# Fitting a nanobody to a metallopeptidase family protein

How can a binder cover a surface where oily side chains sit among charged ones? Burying hydrocarbon is generally favorable, but taking water away from a charge is costly unless a polar partner replaces it. That is the problem posed by the helices and strands of this site on a metallopeptidase family protein from Actinomycetes.

Target sequence, possibly a single domain: MRPPLPPIDTRVERFDIAVGAAAEFLRSAWAELREVSFEIGIMPPAATDGIPRWTVLREEKRIILYRIPIERLGHPHHDDDLHRRMMIEGAVFRAAAEYLDRDPWDLGPERFRYF

Starting nanobody: EVQLVESGGGVVQPGGSLRLSCAASGFTVSDYSLYWYRQAAGIERELIAAISSSGVIEYVDSVKGRFTISRDNSENTMYLQMNSLRAEDTGLYYCARGRVTPRPGKDTFKITFSWGQGTLVTVSS

Here is the predicted structure of the unmutated complex.
Amino acid sequence: MRPPLPPIDTRVERFDIAVGAAAEFLRSAWAELREVSFEIGIMPPAATDGIPRWTVLREEKRIILYRIPIERLGHPHHDDDLHRRMMIEGAVFRAAAEYLDRDPWDLGPERFRYF
Amino acid sequence: EVQLVESGGGVVQPGGSLRLSCAASGFTVSDYSLYWYRQAAGIERELIAAISSSGVIEYVDSVKGRFTISRDNSENTMYLQMNSLRAEDTGLYYCARGRVTPRPGKDTFKITFSWGQGTLVTVSS
């Protein structure tokens, strides 16, 4: 069996790369995050108060980034790979900031994005 | 056992070129996302470039147009061609394998990294 065009999994791979890169930066910069599992979900469970883009499970040391809400709700018609990558990275930083109970600016996003 | 071994680092003048190699064993490079990271003195390890199992390539802005990531599946090796090197490119360069696996009994995927030991690149006049 041979598909005529590649599937859309290149967007999935770019999402995974962006989450992985931001997570590894944060784990290297913050000792409290080194034991934290950064995970990817496709879609959150049915929500009572809207559709979250991430979930922080402090007692389990887990942060889950949700692919569909992050890509659709944050920037639904965006074609620019740079803006899409920045939106994904921003979600990871905000989720980590929630885990640490800190302002996202304190986590050093300018150092991560400058490179 | 998974191993990643970097090579090709050295001392080079600004404007020069180097090619780094990341020889992999214990896994097939085409099955995973592979990464190059750089760590300069006094700062955190930073992503430089990545190549996915399907060949999707990402670079950070500071290296676009100067660095090229590639892989040779027959040699089970990833490469980083670095051109137009600058003093700011000085650092310890690591390769890494990223693995995305289902969590048992969960509807989420865990991302884990396996790292090489690094190869030093020094850009100085």

All structures and binding effects described here are computed, not measured. Numbering runs sequentially along each chain and follows no antibody scheme. Each trial mutates the best nanobody so far, called the reference, whose binding loops are CDR1, CDR2 and CDR3.

## CDR2 and the target's helix

What does lysine in place of Ser52 do to affinity for the target?

Result: It sharply reduces predicted affinity. In the reference, Ser52 rests against the target's Glu13 and hydrogen-bonds to it. Lysine could in principle pair with that acid, but the variant has no reliable bound structure, so the space may be too tight for a long side chain.

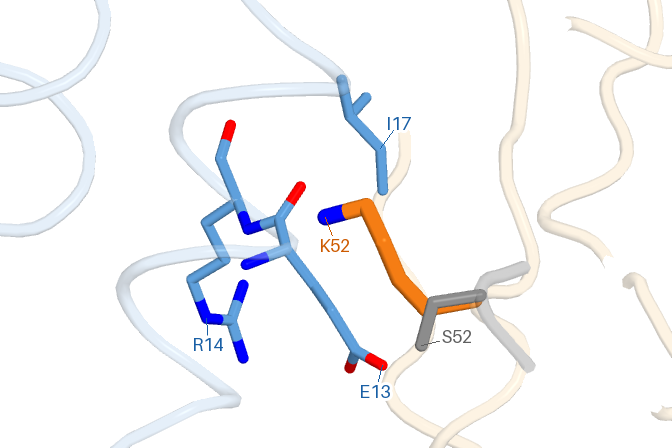
Lysine (orange) in place of Ser52 (gray), laid onto the reference pose, with target Glu13, Arg14 and Ile17 in blue. These views use one predicted model apiece and draw its polar contacts as dashes; the text goes by what most predictions agree on, which may be fewer bonds.

Where does the variant with leucine in place of Ala50 land relative to the reference?

Result: Far below it in the predictions. Alanine's methyl group sits against the target's Ile17, whereas the leucine variant cannot be placed with confidence. Both residues are nonpolar, which points to crowding as the likely cause.

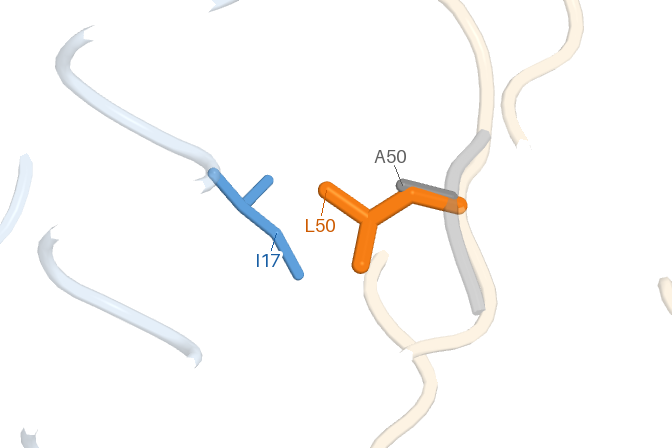
Leucine in place of Ala50, laid onto the reference pose beside target Ile17.

## CDR3 along the target's strands

How would alanine in place of Thr108 change the binder's engagement with the target?

Result: It weakens modelled engagement. Thr108 hydrogen-bonds to the target's Glu39 and touches its Ile64, serving a polar and a nonpolar neighbor at once. The variant's binding geometry is uncertain, but losing threonine's hydroxyl and methyl groups plausibly compromises both contacts.

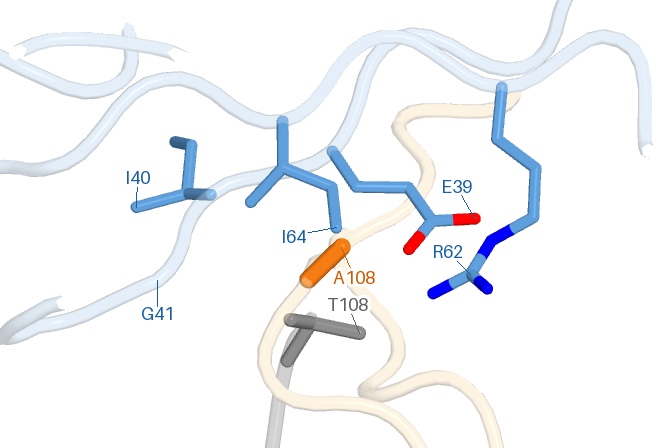
Alanine in place of Thr108, laid onto the reference pose, with target Glu39, Ile40, Gly41, Arg62 and Ile64.

What do asparagine in place of Arg103, tryptophan in place of Ile111 and lysine in place of Phe113 together do to the strength of the complex?

Result: They are predicted to weaken it greatly. In the reference, Arg103 forms a salt bridge with target Glu39, Ile111 nestles against target Val19 and Ile40, and Phe113 covers target Gly20 and Glu24. No dependable arrangement emerges for the variant, and this trial cannot divide the blame among its mutations.

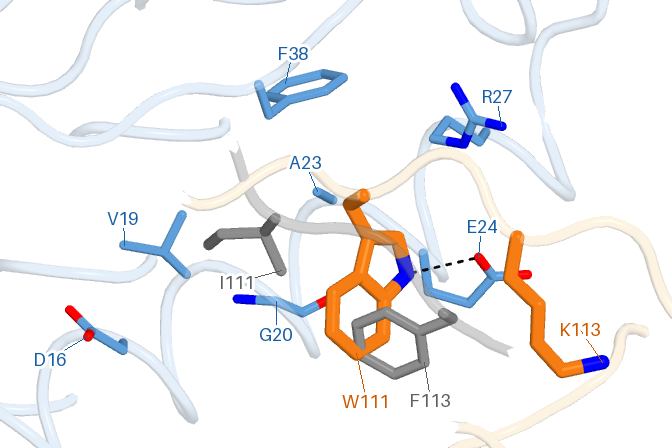
Tryptophan in place of Ile111 and lysine in place of Phe113, with target Asp16, Val19, Gly20, Ala23, Glu24, Arg27 and Phe38.

What does histidine in place of Ile111, by itself, do to affinity?

Result: Computed affinity falls steeply. Isoleucine meets the hydrocarbon of the target's Val19 and Ile40, while the histidine variant finds no convincing fit. A flat, polar ring probably suits that patch poorly.

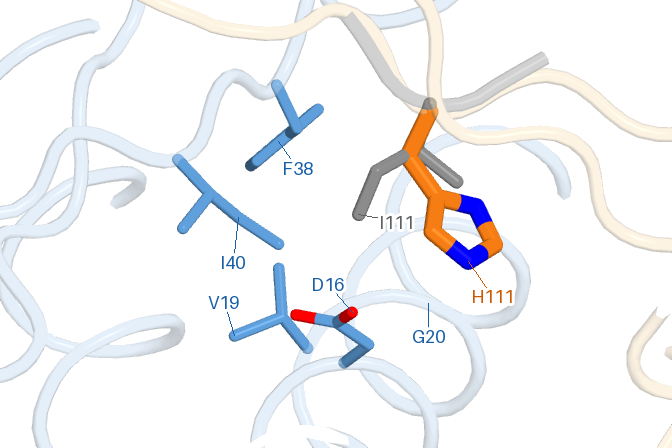
Histidine in place of Ile111, with target Asp16, Val19, Gly20, Phe38 and Ile40.

Where does phenylalanine in place of Ile111 leave the design relative to the reference?

Result: Far below it in predicted binding. Phenylalanine is oily enough for the target's Val19 and Ile40, yet the complex is again poorly defined. Taken with histidine, this suggests that shape matters and that rings fit badly here.

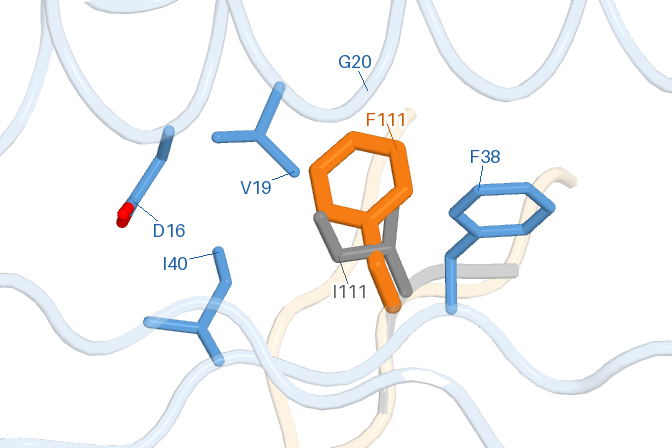
Phenylalanine in place of Ile111, with target Asp16, Val19, Gly20, Phe38 and Ile40.

## CDR1 and CDR3 across the site

How would leucine in place of Tyr35, in CDR1, change engagement?

Result: Engagement is expected to be much weaker. Tyr35 lies against the target's Ile17, and the variant gives no trustworthy contacts to compare. Leucine may lack the reach and broad face that tyrosine offers the helix.

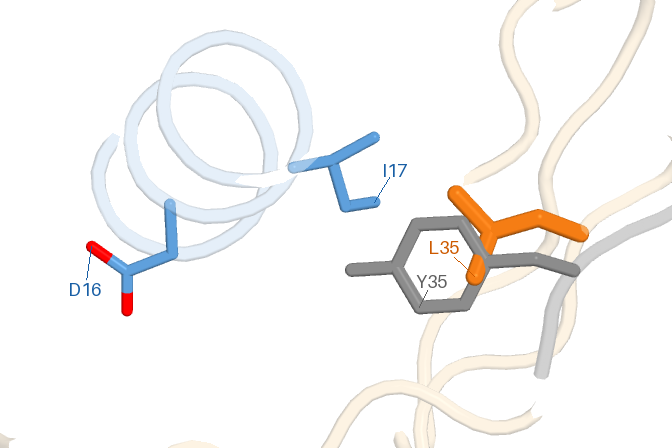
Leucine in place of Tyr35, with target Asp16 and Ile17.

What does methionine in place of Gly98, in CDR3, do to the strength of the complex?

Result: It strengthens the modelled complex. Glycine makes no lasting contact, while methionine reaches the target's Asp16, perhaps filling a gap with its flexible chain. The gain comes even though binder Tyr37 loses touch with target Glu24, and binder Glu58 with target Ile17. This variant becomes the reference.

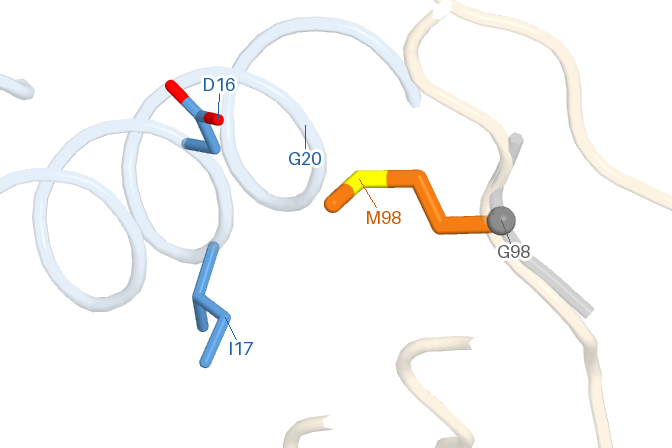
Methionine in place of Gly98, with target Asp16, Ile17 and Gly20.

What does leucine in place of Arg103 do to affinity?

Result: It leaves predicted affinity about the same. Arginine pairs with the target's Glu39 but also presses against its positively charged Arg62. Leucine still touches Glu39 and sheds both the attraction and the repulsion, which may roughly cancel. A salt bridge from binder Glu44 to target Arg111 also disappears. The reference keeps Arg103.

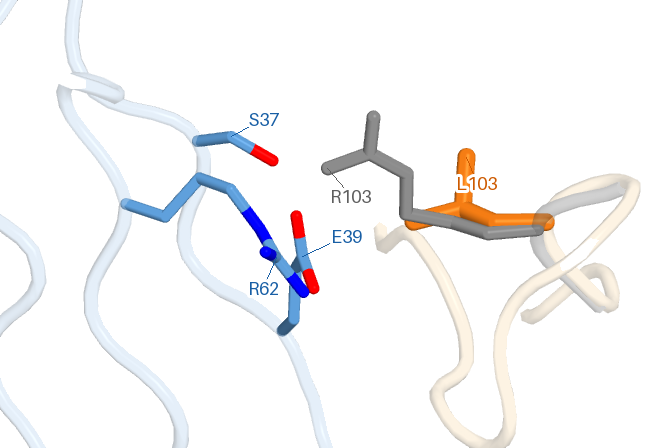
Leucine in place of Arg103, with target Ser37, Glu39 and Arg62.

Where does the variant with arginine in place of Phe113 land?

Result: Far below the reference, by prediction. The phenyl ring lies over the target's Gly20 and Glu24, where glycine's lack of a side chain exposes the helix. Arginine might seem a partner for Glu24, but no clear binding mode appears, suggesting that flat, nonpolar cover matters more than an opposite charge.

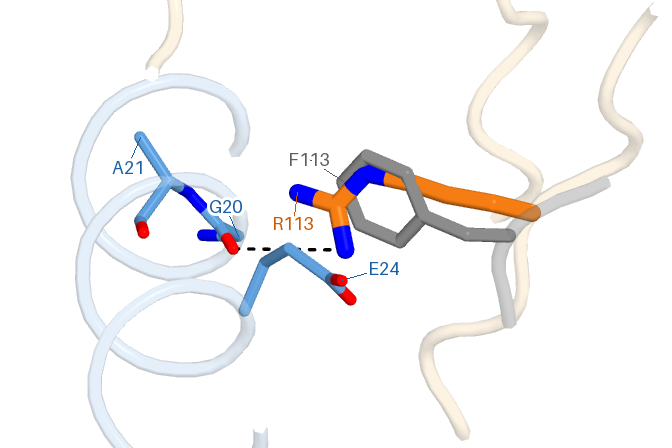
Arginine in place of Phe113, with target Gly20, Ala21 and Glu24.

How would isoleucine in place of Ser33, in CDR1, change engagement?

Result: It greatly strengthens computed engagement. Serine has no consistent partner, whereas isoleucine settles against the target's Asp16 and Ile17. Binder Tyr35 gains a hydrogen bond to the backbone of Ile17, binder Glu58 touches that residue again, and binder Ser54 adds a backbone hydrogen bond to target Glu13. The branched side chain probably helps seat the neighboring residues, and it is carried forward.

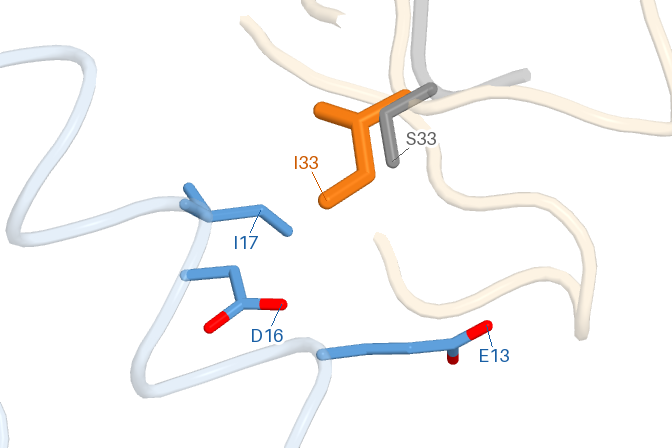
Isoleucine in place of Ser33, with target Glu13, Asp16 and Ile17.

What does glutamate in place of Lys106, in CDR3, do to the strength of the complex?

Result: Nothing notable is predicted. Lysine sits against the like-charged Arg62 of the target. Glutamate forms a salt bridge there but approaches the target's Glu39, apparently trading one repulsion for another. Binder Lys110 also comes to rest on Glu39. The reference is unchanged.

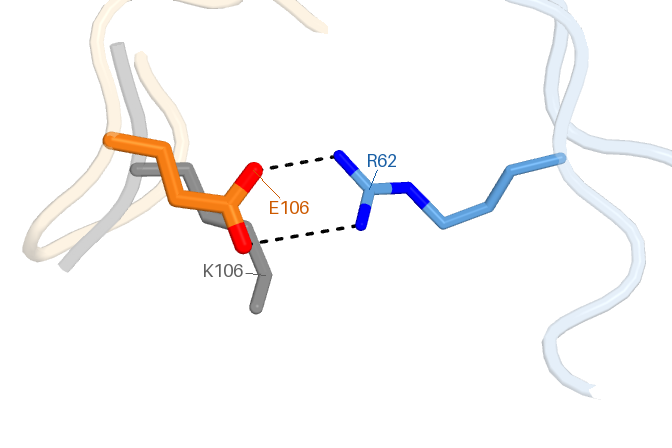
Glutamate in place of Lys106, with target Arg62.

## The center and rim of the interface

What do arginine in place of Ser53, leucine in place of Val100 and glutamate in place of Lys106 together do to affinity?

Result: They raise predicted affinity. Ser53 hydrogen-bonds to target Glu13, while Arg53 does so through its backbone and also reaches target Ile8. Val100 grazes target Asp16, and Leu100 only brushes that residue and target Ile40. Glu106 again pairs with target Arg62 near Glu39.

Since Glu106 alone changes little, the Ile8 contact is a plausible contributor, though nothing isolates it. All three mutations enter the reference.

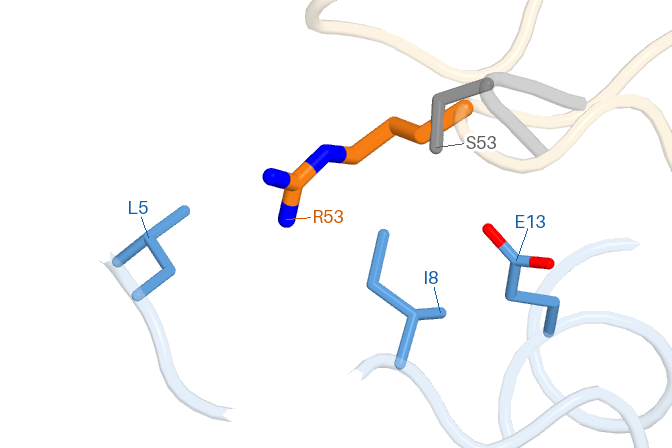
Arginine in place of Ser53, with target Leu5, Ile8 and Glu13.

Where does the variant with leucine in place of Asp107 land?

Result: On par with the reference in computed binding. Either side chain merely skims the target's Ile40, Gly41 and Ile42, so the added hydrocarbon probably finds little to bury itself against. Asp107 stays.

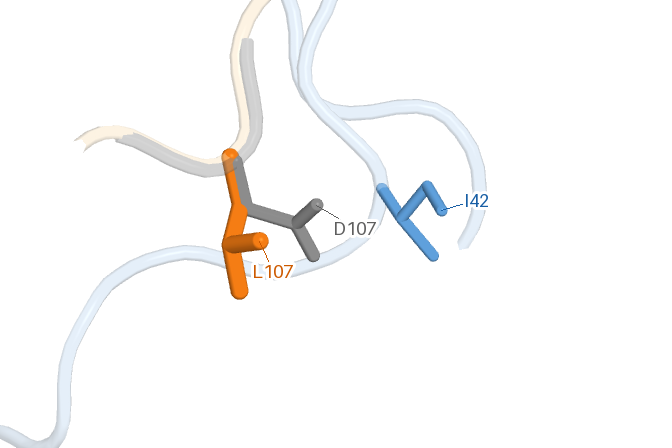
Leucine in place of Asp107, with target Ile42.

How would tryptophan in place of Tyr59, isoleucine in place of Phe109 and methionine in place of Phe113 change engagement?

Result: They weaken predicted engagement. Trp59 loses tyrosine's faint contact with target Arg85. Ile109 preserves the hydrogen bond to target Ile40, which runs between backbones. Met113 still meets target Glu24 but no longer covers Gly20, and binder Ile33 slips off target Asp16. Poorer coverage of the helix may explain the decline, but no single mutation can be blamed.

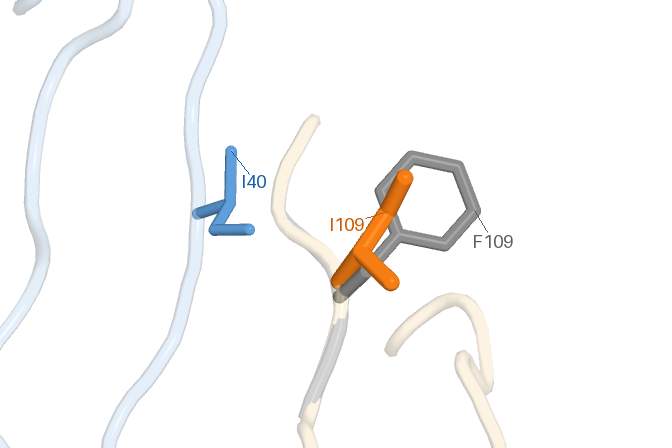
Isoleucine in place of Phe109, with target Ile40.

What do phenylalanine in place of Ile33, isoleucine in place of Ser52 and leucine in place of Ile111 do to the strength of the complex?

Result: They greatly weaken the modelled complex. Phe33 keeps target Asp16 but exchanges Ile17 for Glu13. Ile52 touches target Glu13 and Ile17 without serine's hydrogen bond. Leu111 retains the contacts with target Phe38 and Ile40 and adds Val19.

Among other shifts, binder Arg53 swaps its backbone hydrogen bond to Glu13 for a salt bridge, while binder Ser54 and Val56 lose target Ile8 and Thr10, respectively. Crowding Glu13 with nonpolar groups is a possible cause, though the mutations' effects cannot be separated.

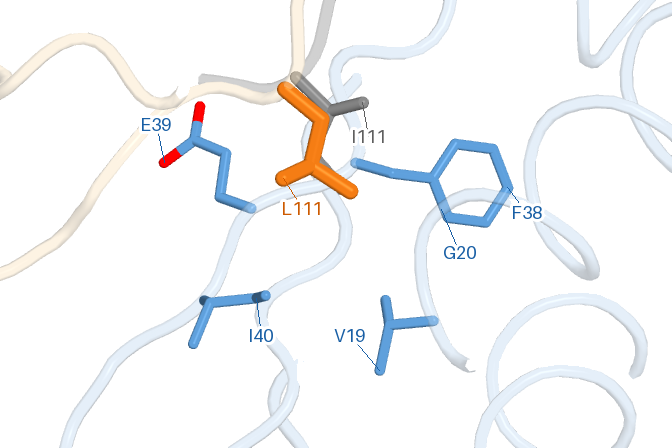
Leucine in place of Ile111, with target Val19, Gly20, Phe38, Glu39 and Ile40.

What does isoleucine in place of Asp107 do to affinity?

Result: It leaves expected affinity essentially alone. Like aspartate, isoleucine passes lightly over the target's Ile40, Gly41 and Ile42, and it adds only a glancing contact with Met43. As with leucine, the position seems too peripheral for hydrocarbon to help, and the mutation is not kept.

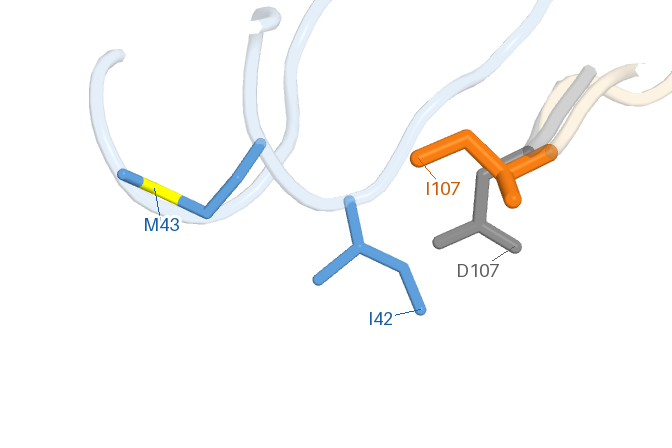
Isoleucine in place of Asp107, with target Ile42 and Met43.

Where does the variant with serine in place of Lys110 land?

Result: About level with the reference in the predictions. Both residues only graze the target's Ser37, Phe38 and Glu39, suggesting that lysine's charge contributes little. Binder Ser54 loses contact with target Ile8 at no evident cost. Lys110 stays.

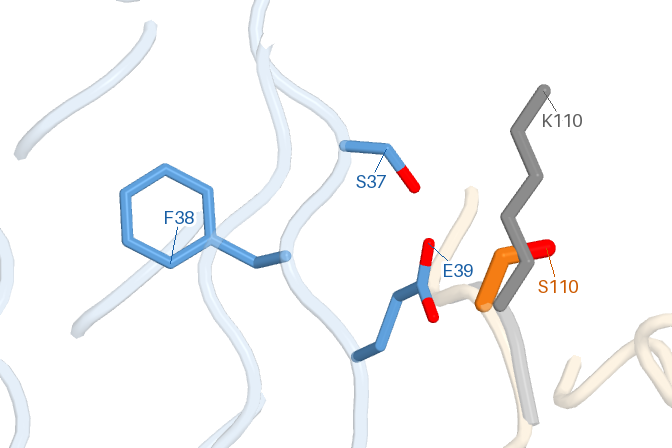
Serine in place of Lys110, with target Ser37, Phe38 and Glu39.

## The interface as a whole

The best design overall has isoleucine in place of Ser33, arginine in place of Ser53, methionine in place of Gly98, leucine in place of Val100 and glutamate in place of Lys106. Its predicted binding is far better than that of the starting nanobody, and its interface is modelled with confidence.

Final sequence: EVQLVESGGGVVQPGGSLRLSCAASGFTVSDYILYWYRQAAGIERELIAAISRSGVIEYVDSVKGRFTISRDNSENTMYLQMNSLRAEDTGLYYCARMRLTPRPGEDTFKITFSWGQGTLVTVSS

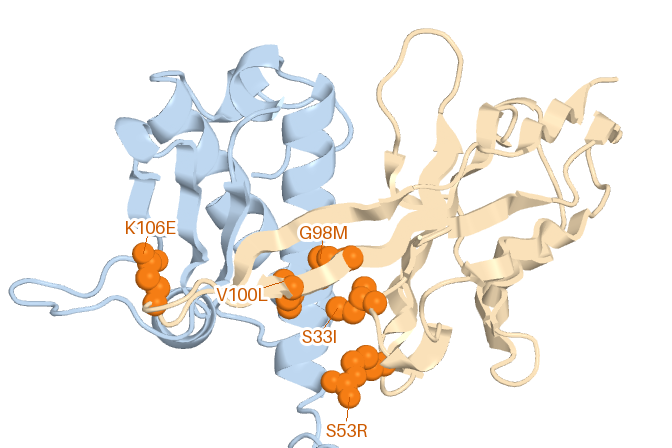
The whole final complex, with the target pale blue, the binder pale orange and side chains that differ from the start as orange spheres.

What does this target want from a binder? Along the helix, the predictions favor closely fitted nonpolar cover for the target's Asp16 and Ile17, supplied by the binder's branched Ile33, aromatic Tyr35, small Ala50 and flexible Met98. They also favor hydrogen bonds from CDR2 to target Glu13, with a small serine at binder position 52, and a flat ring at position 113 over target Gly20.

Along the strands, they favor an aliphatic Ile111 and a hydroxyl-bearing Thr108 in the binder, alongside backbone pairing with the target's Phe38 and Ile40. Binder positions 103, 106, 107 and 110 tolerate the single mutations tried but gain nothing clear from them.

The predictions argue against bulk at binder positions 50 and 52, leucine at 35, rings at 111 and positive charge at 113. They also caution against relying on a salt bridge to the target's Glu39 or Arg62, where a side chain drawn to one can be repelled by the other.